Side-chain replacements in a nanobody against an Rv3235 family protein

The site on this Rv3235 family protein from Bifidobacterium angulatum posed a problem of mixed chemistry. Aromatic and aliphatic side chains on its strands lay among polar and charged groups, with an arginine-bearing helical region alongside. A binder had to cover the nonpolar surface without stranding a charge or crowding a neighbor.

Target sequence: MPYHVVKISPEHLDKAHCHAMAVAACRMGILTMDVIRGKLSANGLRRAASAKVIERLQRLAFIIETRMSRDDEYKARLKYPPVMPHWLSGTFISQTCLEMCMQLSIGREIYWSNLRFEQIGCRWVCTFADIG

Starting nanobody (VHH) sequence: QVQLVESGGGLVQAGGSLRLSCAASGSTSNIRVVGWYRQAPGKQRELVAVILSNGNTGYADSVEGRSTISSDNAKNTVYLQLSSLKPEDTAVYYCNALQPADGSRFRMRQYWGQGTQVTVSS

Predicted complex (target, then binder):
Amino acid sequence: MPYHVVKISPEHLDKAHCHAMAVAACRMGILTMDVIRGKLSANGLRRAASAKVIERLQRLAFIIETRMSRDDEYKARLKYPPVMPHWLSGTFISQTCLEMCMQLSIGREIYWSNLRFEQIGCRWVCTFADIG
Amino acid sequence: QVQLVESGGGLVQAGGSLRLSCAASGSTSNIRVVGWYRQAPGKQRELVAVILSNGNTGYADSVEGRSTISSDNAKNTVYLQLSSLKPEDTAVYYCNALQPADGSRFRMRQYWGQGTQVTVSS
Repeated sequence: MPYHVVKISPEHLDKAHCHAMAVAACRMGILTMDVIRGKLSANGLRRAASAKVIERLQRLAFIIETRMSRDDEYKARLKYPPVMPHWLSGTFISQTCLEMCMQLSIGREIYWSNLRFEQIGCRWVCTFADIG
Repeated sequence: QVQLVESGGGLVQAGGSLRLSCAASGSTSNIRVVGWYRQAPGKQRELVAVILSNGNTGYADSVEGRSTISSDNAKNTVYLQLSSLKPEDTAVYYCNALQPADGSRFRMRQYWGQGTQVTVSS
């Protein structure tokens, strides 16, 4: 499935770096959805996400699991279809802080993801996920 | 509920330009993104351009450099300006809006307009 063009502002930044960040953000968006729907443990993200993000994903996963346990049709729609990215957009709000948003689908349902990545030493860490 | 109404389509010569409009009405205050999609006969619907509530825009490769998406918040209207039109741009163009389905902002509600035909002759 083609995944549509991202603009990462400001546009004068190193293109290879922006591409790498877009790939990483897309991957994190998919992984966070898999955690929330119970297909991946949140601890599997410990090297890529802050403790605060891990805790938030665990809380969301608990809420979603409760709903899935009560509604088999809901579970079938959410848990088993692949997560498909459609497009994403990003903004560096500083040299060490990137905010990304993206549209994802699971089956026929549309989901929105907001992520923040912060550079900590040599690593970019997801420090914020899925705030409404 | 949100209603979307497209306008501005029509028949145009190759190399020409059109401006498509998407007027939104109803509970529009929390729309996160408005997008333009198109569907040519026998093809899947494809993304053309998006504009986010923060003003960021994105474009499909096929229209990059030949299109501009913009908004007029006073009129609750999003525009798609197409230029240097080609016969390959012939399609029904649809407006799409995404809005949080509930307070969690986890799942999005999706709205579609009825579509407006763009036909590019050579």

All structures and binding effects were computed, and none was measured. Residues are numbered sequentially along each chain, without an antibody numbering scheme. Each variant was made from the working design, the best so far, and displaced it only if predicted to bind better. Replacements always refer to the nanobody.

1. With L52D in place, the target was predicted to be engaged far worse than by the starting design. In CDR2, L52 had rested against the target's W87, C101 and W112, whereas the variant could not be docked with confidence. Burying a carboxylate in that nonpolar patch would cost it its water with little in return, which probably explains the loss. Leucine stayed.

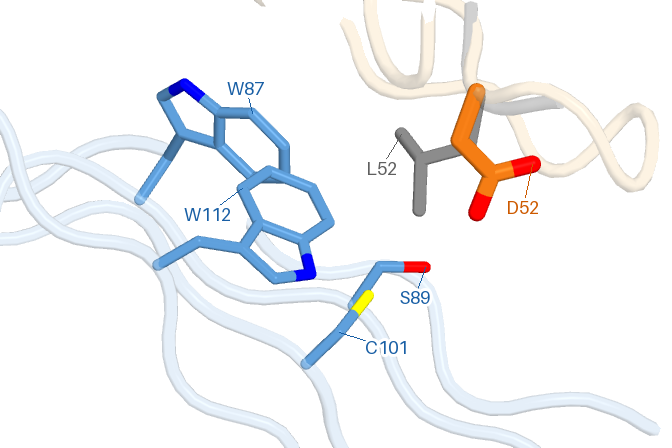
L52D laid onto the earlier pose near target W87, C101 and W112, with the old side chain gray, the new one orange and target residues blue. Dashes in these pictures mark polar contacts in a single prediction; the text follows the consensus of the predictions, so the two can differ.

2. The T57S, A101P and R107A variant, set against the working design, was a weaker predicted binder and was dropped. T57 in CDR2 had only grazed target K7, and A101 in CDR3 had no steady partner. R107, also in CDR3, had formed a salt bridge with target E109 and leaned on Y111. Alanine cannot make that bridge and proline restricts a loop, but no reliable pose emerged and no single replacement could be blamed.

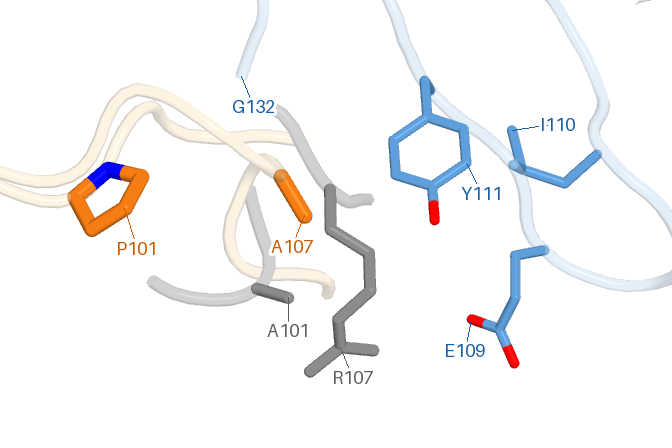
R107A and A101P with target E109, I110, Y111 and G132.

3. With L52T, L98E and S104K, the binder was predicted to hold the target less firmly. L52 had covered the target's tryptophans, while in CDR3 L98 had lain against target Q103 and I110 and S104 had brushed G132. The variant's placement was uncertain. Making both leucines polar plausibly weakened the nonpolar contact, though the effects were not separated. None was kept.

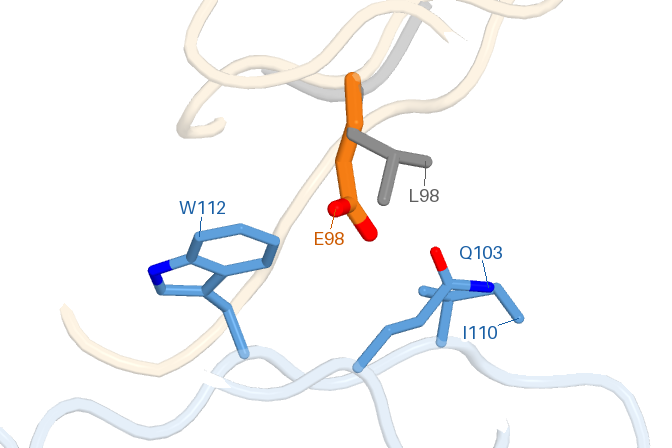
L98E laid onto the earlier pose beside target Q103, I110 and W112.

4. In the F106Y variant, modelled recognition of the target was poorer than in the working design. F106 in CDR3 had nestled against target M33, I36 and Y111. Tyrosine adds only a hydroxyl, which may have been awkward in these largely nonpolar surroundings, but there was no dependable pose to confirm it. Phenylalanine remained.

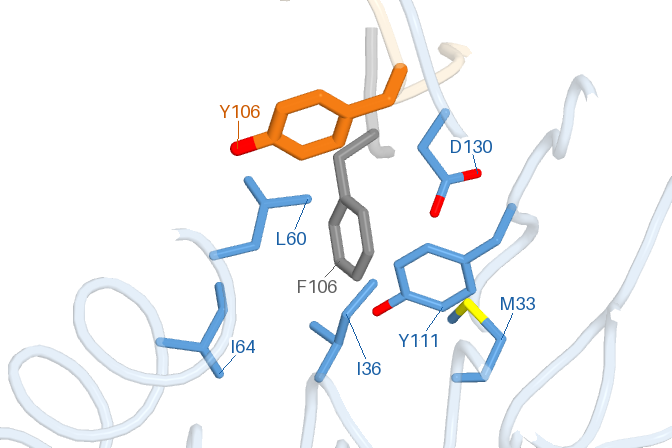
F106Y laid onto the earlier pose among target M33, I36, L60, I64 and Y111.

5. Per the model, V33I, L52Y and T57I together probably lowered affinity for the target. V33 in CDR1 and L52 had shared target W87 and W112, with T57 at the margin near K7. All three replacements added bulk, and no convincing pose was found. Crowding over the tryptophans was one possible cause, and the set was discarded.

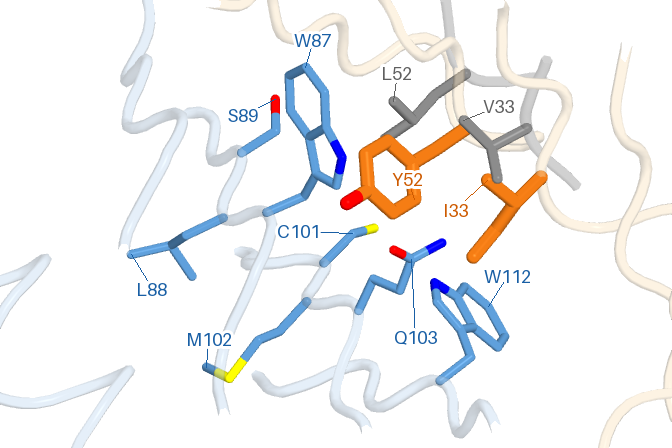
L52Y and V33I near target W87, C101, Q103 and W112.

6. Introducing N56D brought a decline in predicted binding. N56 in CDR2 had made a hydrogen bond to target S89, and the variant lacked a trustworthy pose. Aspartate has nearly the same shape but is charged and cannot donate a hydrogen bond, so either difference could have mattered. Asparagine was retained.

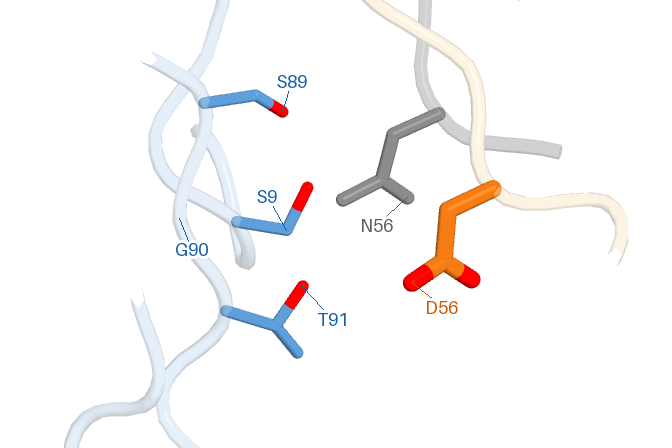
N56D beside target S89, G90 and T91.

7. With V33S, L52I and R107A in place, the target was predicted to be engaged far better, and this became the working design. S33 and I52 both still met target W87 and W112, although position 52 lost touch with C101. A107 gave up the salt bridge to target E109 but still lay on Y111. Elsewhere, binder R32 gained a hydrogen bond to the backbone of target G132, binder L98 reached W112, and binder F106 exchanged M33 for L60. A smaller residue at 33 and a reshaped one at 52 may have let the loops settle better, but no replacement earned the credit alone. R107A had also been in variant 2, a reminder that a group's result says little about each member.

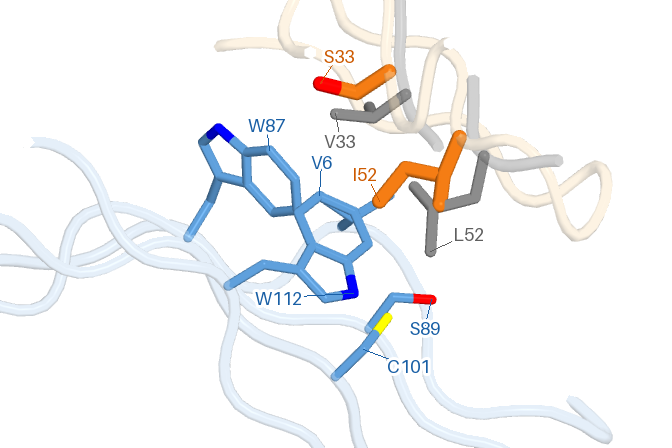
L52I and V33S with target W87, C101 and W112.

8. The R32Q variant, set against the new working design, was a far weaker predicted binder. Glutamine at this CDR1 position still touched target W112 but lost arginine's hydrogen bond to the G132 backbone. The reach and positive charge of arginine seemed to matter here, so it stayed.

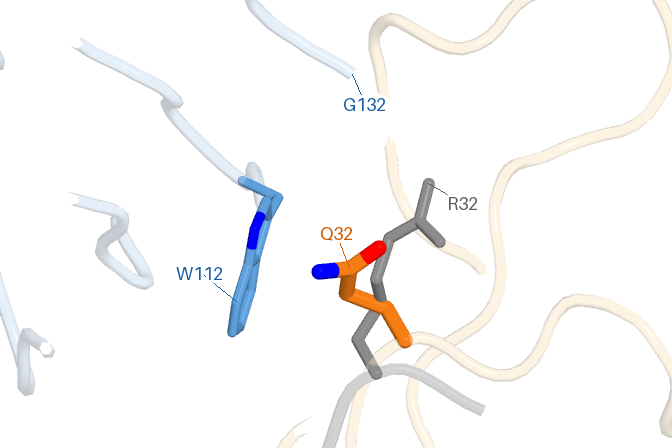
R32Q with target W112 and G132.

9. With F106P, the binder held the target more firmly in the model, and proline was carried forward. F106 had contacted target L60, I64, Y111 and I131. Proline kept all but L60, and neighboring binder A107 now touched target E109. A compact nonpolar ring apparently sufficed, and it may also have steadied CDR3.

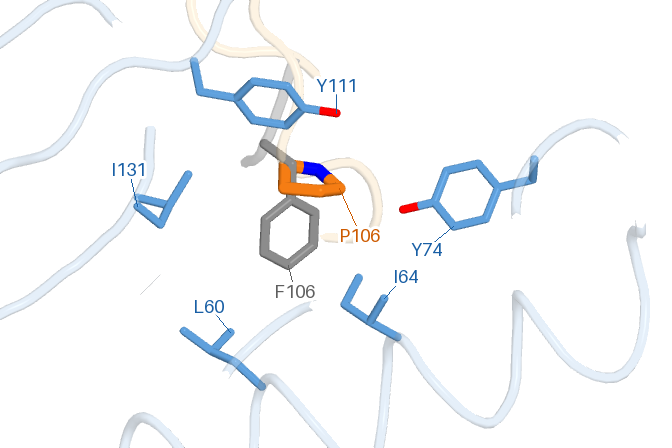
F106P among target L60, I64, Y111 and I131.

10. In the R105Y variant, predicted recognition was poorer than in the working design. R105 in CDR3 had sat close to the like charges of target R67 and R77. Tyrosine removed that apparent repulsion, touched target L60, and hydrogen-bonded through its own backbone to Y74 and to the backbone of I131. Binder L47 and G103 also gained contacts, with target W87 and R67 respectively. These seemingly favorable changes did not explain the decline, and arginine was kept.

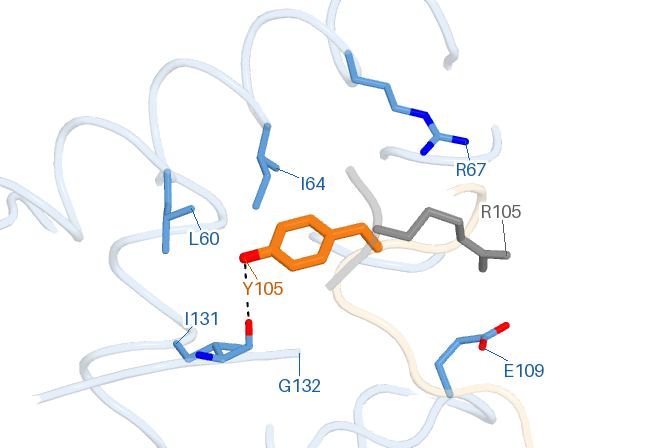
R105Y near target L60, R67 and I131.

11. Per the model, S33Q, P106D and A107P together probably lowered affinity sharply. Q33 gained a hydrogen bond to target Q103 and kept W112 but left W87. D106 traded nonpolar contact with target I64, Y111 and I131 for a salt bridge to R67, while P107 kept alanine's partners. The pose shifted, and binder M108 lost target G132. The new polar bonds seemingly failed to repay the lost packing, and the set was rejected.

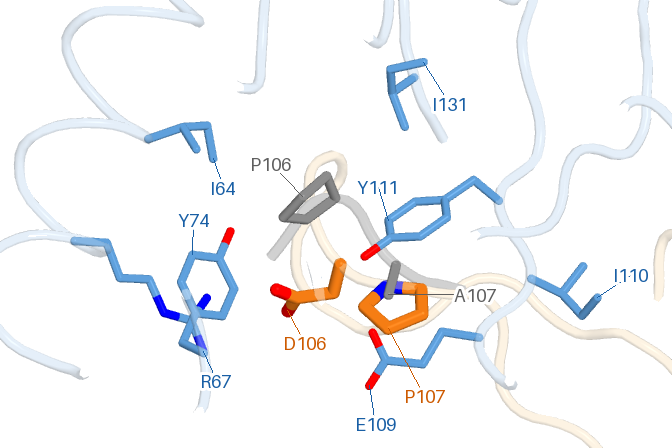
P106D and A107P with target I64, R67, E109, Y111 and I131.

12. Introducing M108R produced a steep decline in predicted binding. M108 in CDR3 had paired its backbone with that of target I110, as in a β-sheet, and packed against I110, Y111, W112 and G132. The variant could not be placed reliably. A charged side chain probably suited this snug, largely nonpolar spot poorly, and methionine remained.

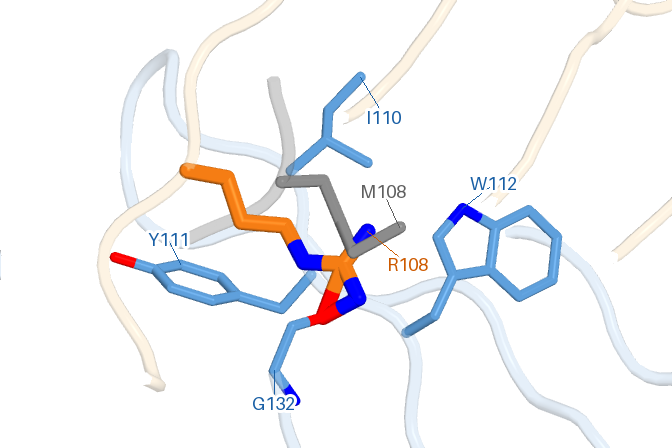
M108R beside target I110, Y111, W112 and G132.

13. With L98F in place, modelled engagement was far worse than for the working design. L98 had fitted against target Q103, I110 and W112, and the variant yielded no credible pose. Since phenylalanine is also hydrophobic, its larger, rigid ring was the likelier problem. Leucine stayed.

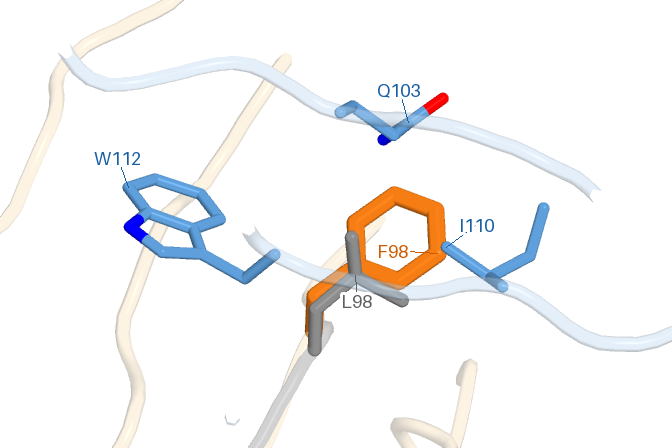
L98F beside target Q103, I110 and W112.

14. The S33T variant, set against the working design, was a much weaker predicted binder and was set aside. Serine had touched both target tryptophans, but threonine kept only W112. Binder L98 lost W112, while framework residue L47 picked up W87. A single added methyl group appeared to disturb the fit, suggesting very little room at 33.

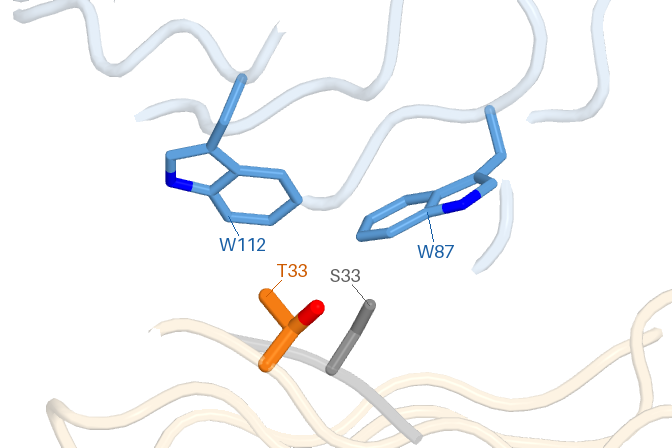
S33T with target W87 and W112.

15. With P106I, the binder was predicted to hold the target about as firmly. Isoleucine kept target I64 and Y111 but lost I131. The tie suggested that a modest nonpolar side chain mattered more than proline's particular rigidity. With no gain, proline was retained.

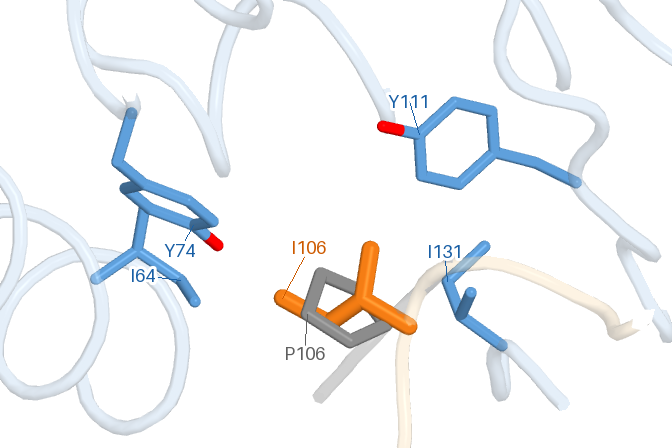
P106I among target I64, Y111 and I131.

16. In the S104D, P106W and A107N variant, computed recognition was far poorer than in the working design. D104 turned a glancing contact with target R67 into a salt bridge, and W106 kept proline's partners. N107 hydrogen-bonded to target E109 but left Y111, and binder M108 again lost G132. Extra bulk may have displaced CDR3, though the cause was not isolated. None was adopted.

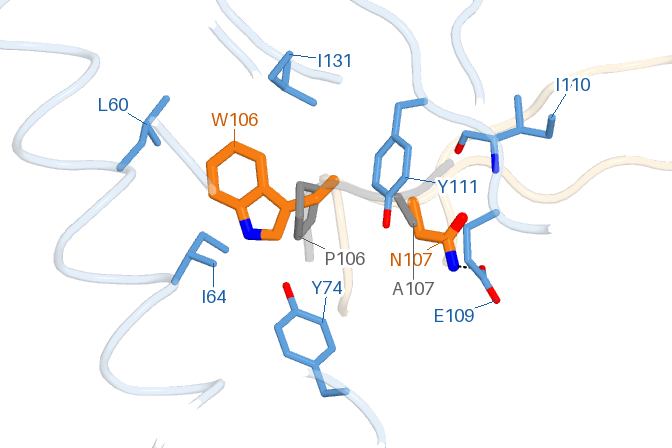
P106W and A107N with target I64, E109, Y111 and I131.

The best design overall was variant 9, carrying V33S, L52I, F106P and R107A. It was predicted to bind far better than the start, and its modelled interface was moderately confident.

Final sequence: QVQLVESGGGLVQAGGSLRLSCAASGSTSNIRSVGWYRQAPGKQRELVAVIISNGNTGYADSVEGRSTISSDNAKNTVYLQLSSLKPEDTAVYYCNALQPADGSRPAMRQYWGQGTQVTVSS

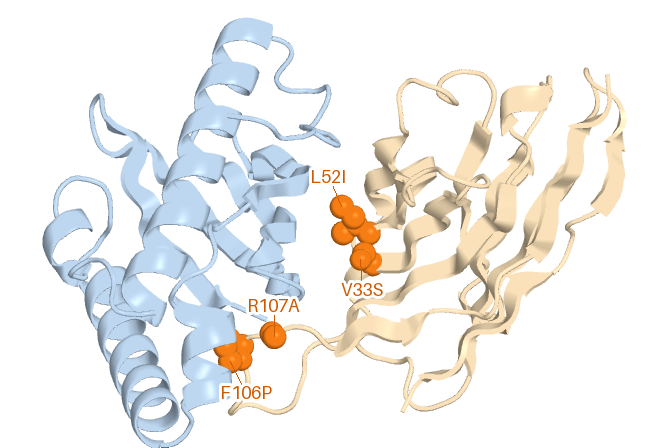
The final complex, with the target pale blue, the binder pale orange and side chains that differ from the start as orange spheres.

The predictions favored a close, mostly nonpolar fit around target W87 and W112, with a small serine at binder position 33 and aliphatic side chains at 50, 52 and 98. Along the target's I110 to W112 strand, they favored M108 with its backbone pairing, and accommodated alanine at 107. At 106 they preferred compact proline or isoleucine against target I64 and Y111. The polar contacts worth keeping were binder R32 to the target's G132 backbone and binder N56 to target S89, and arginine outdid tyrosine at 105 despite its positive neighbors. The predictions disfavored charge at 52, 56 or 108, extra bulk at 33 or 98, and large aromatic rings at 106. New salt bridges and hydrogen bonds did not rescue the variants that gave up packing.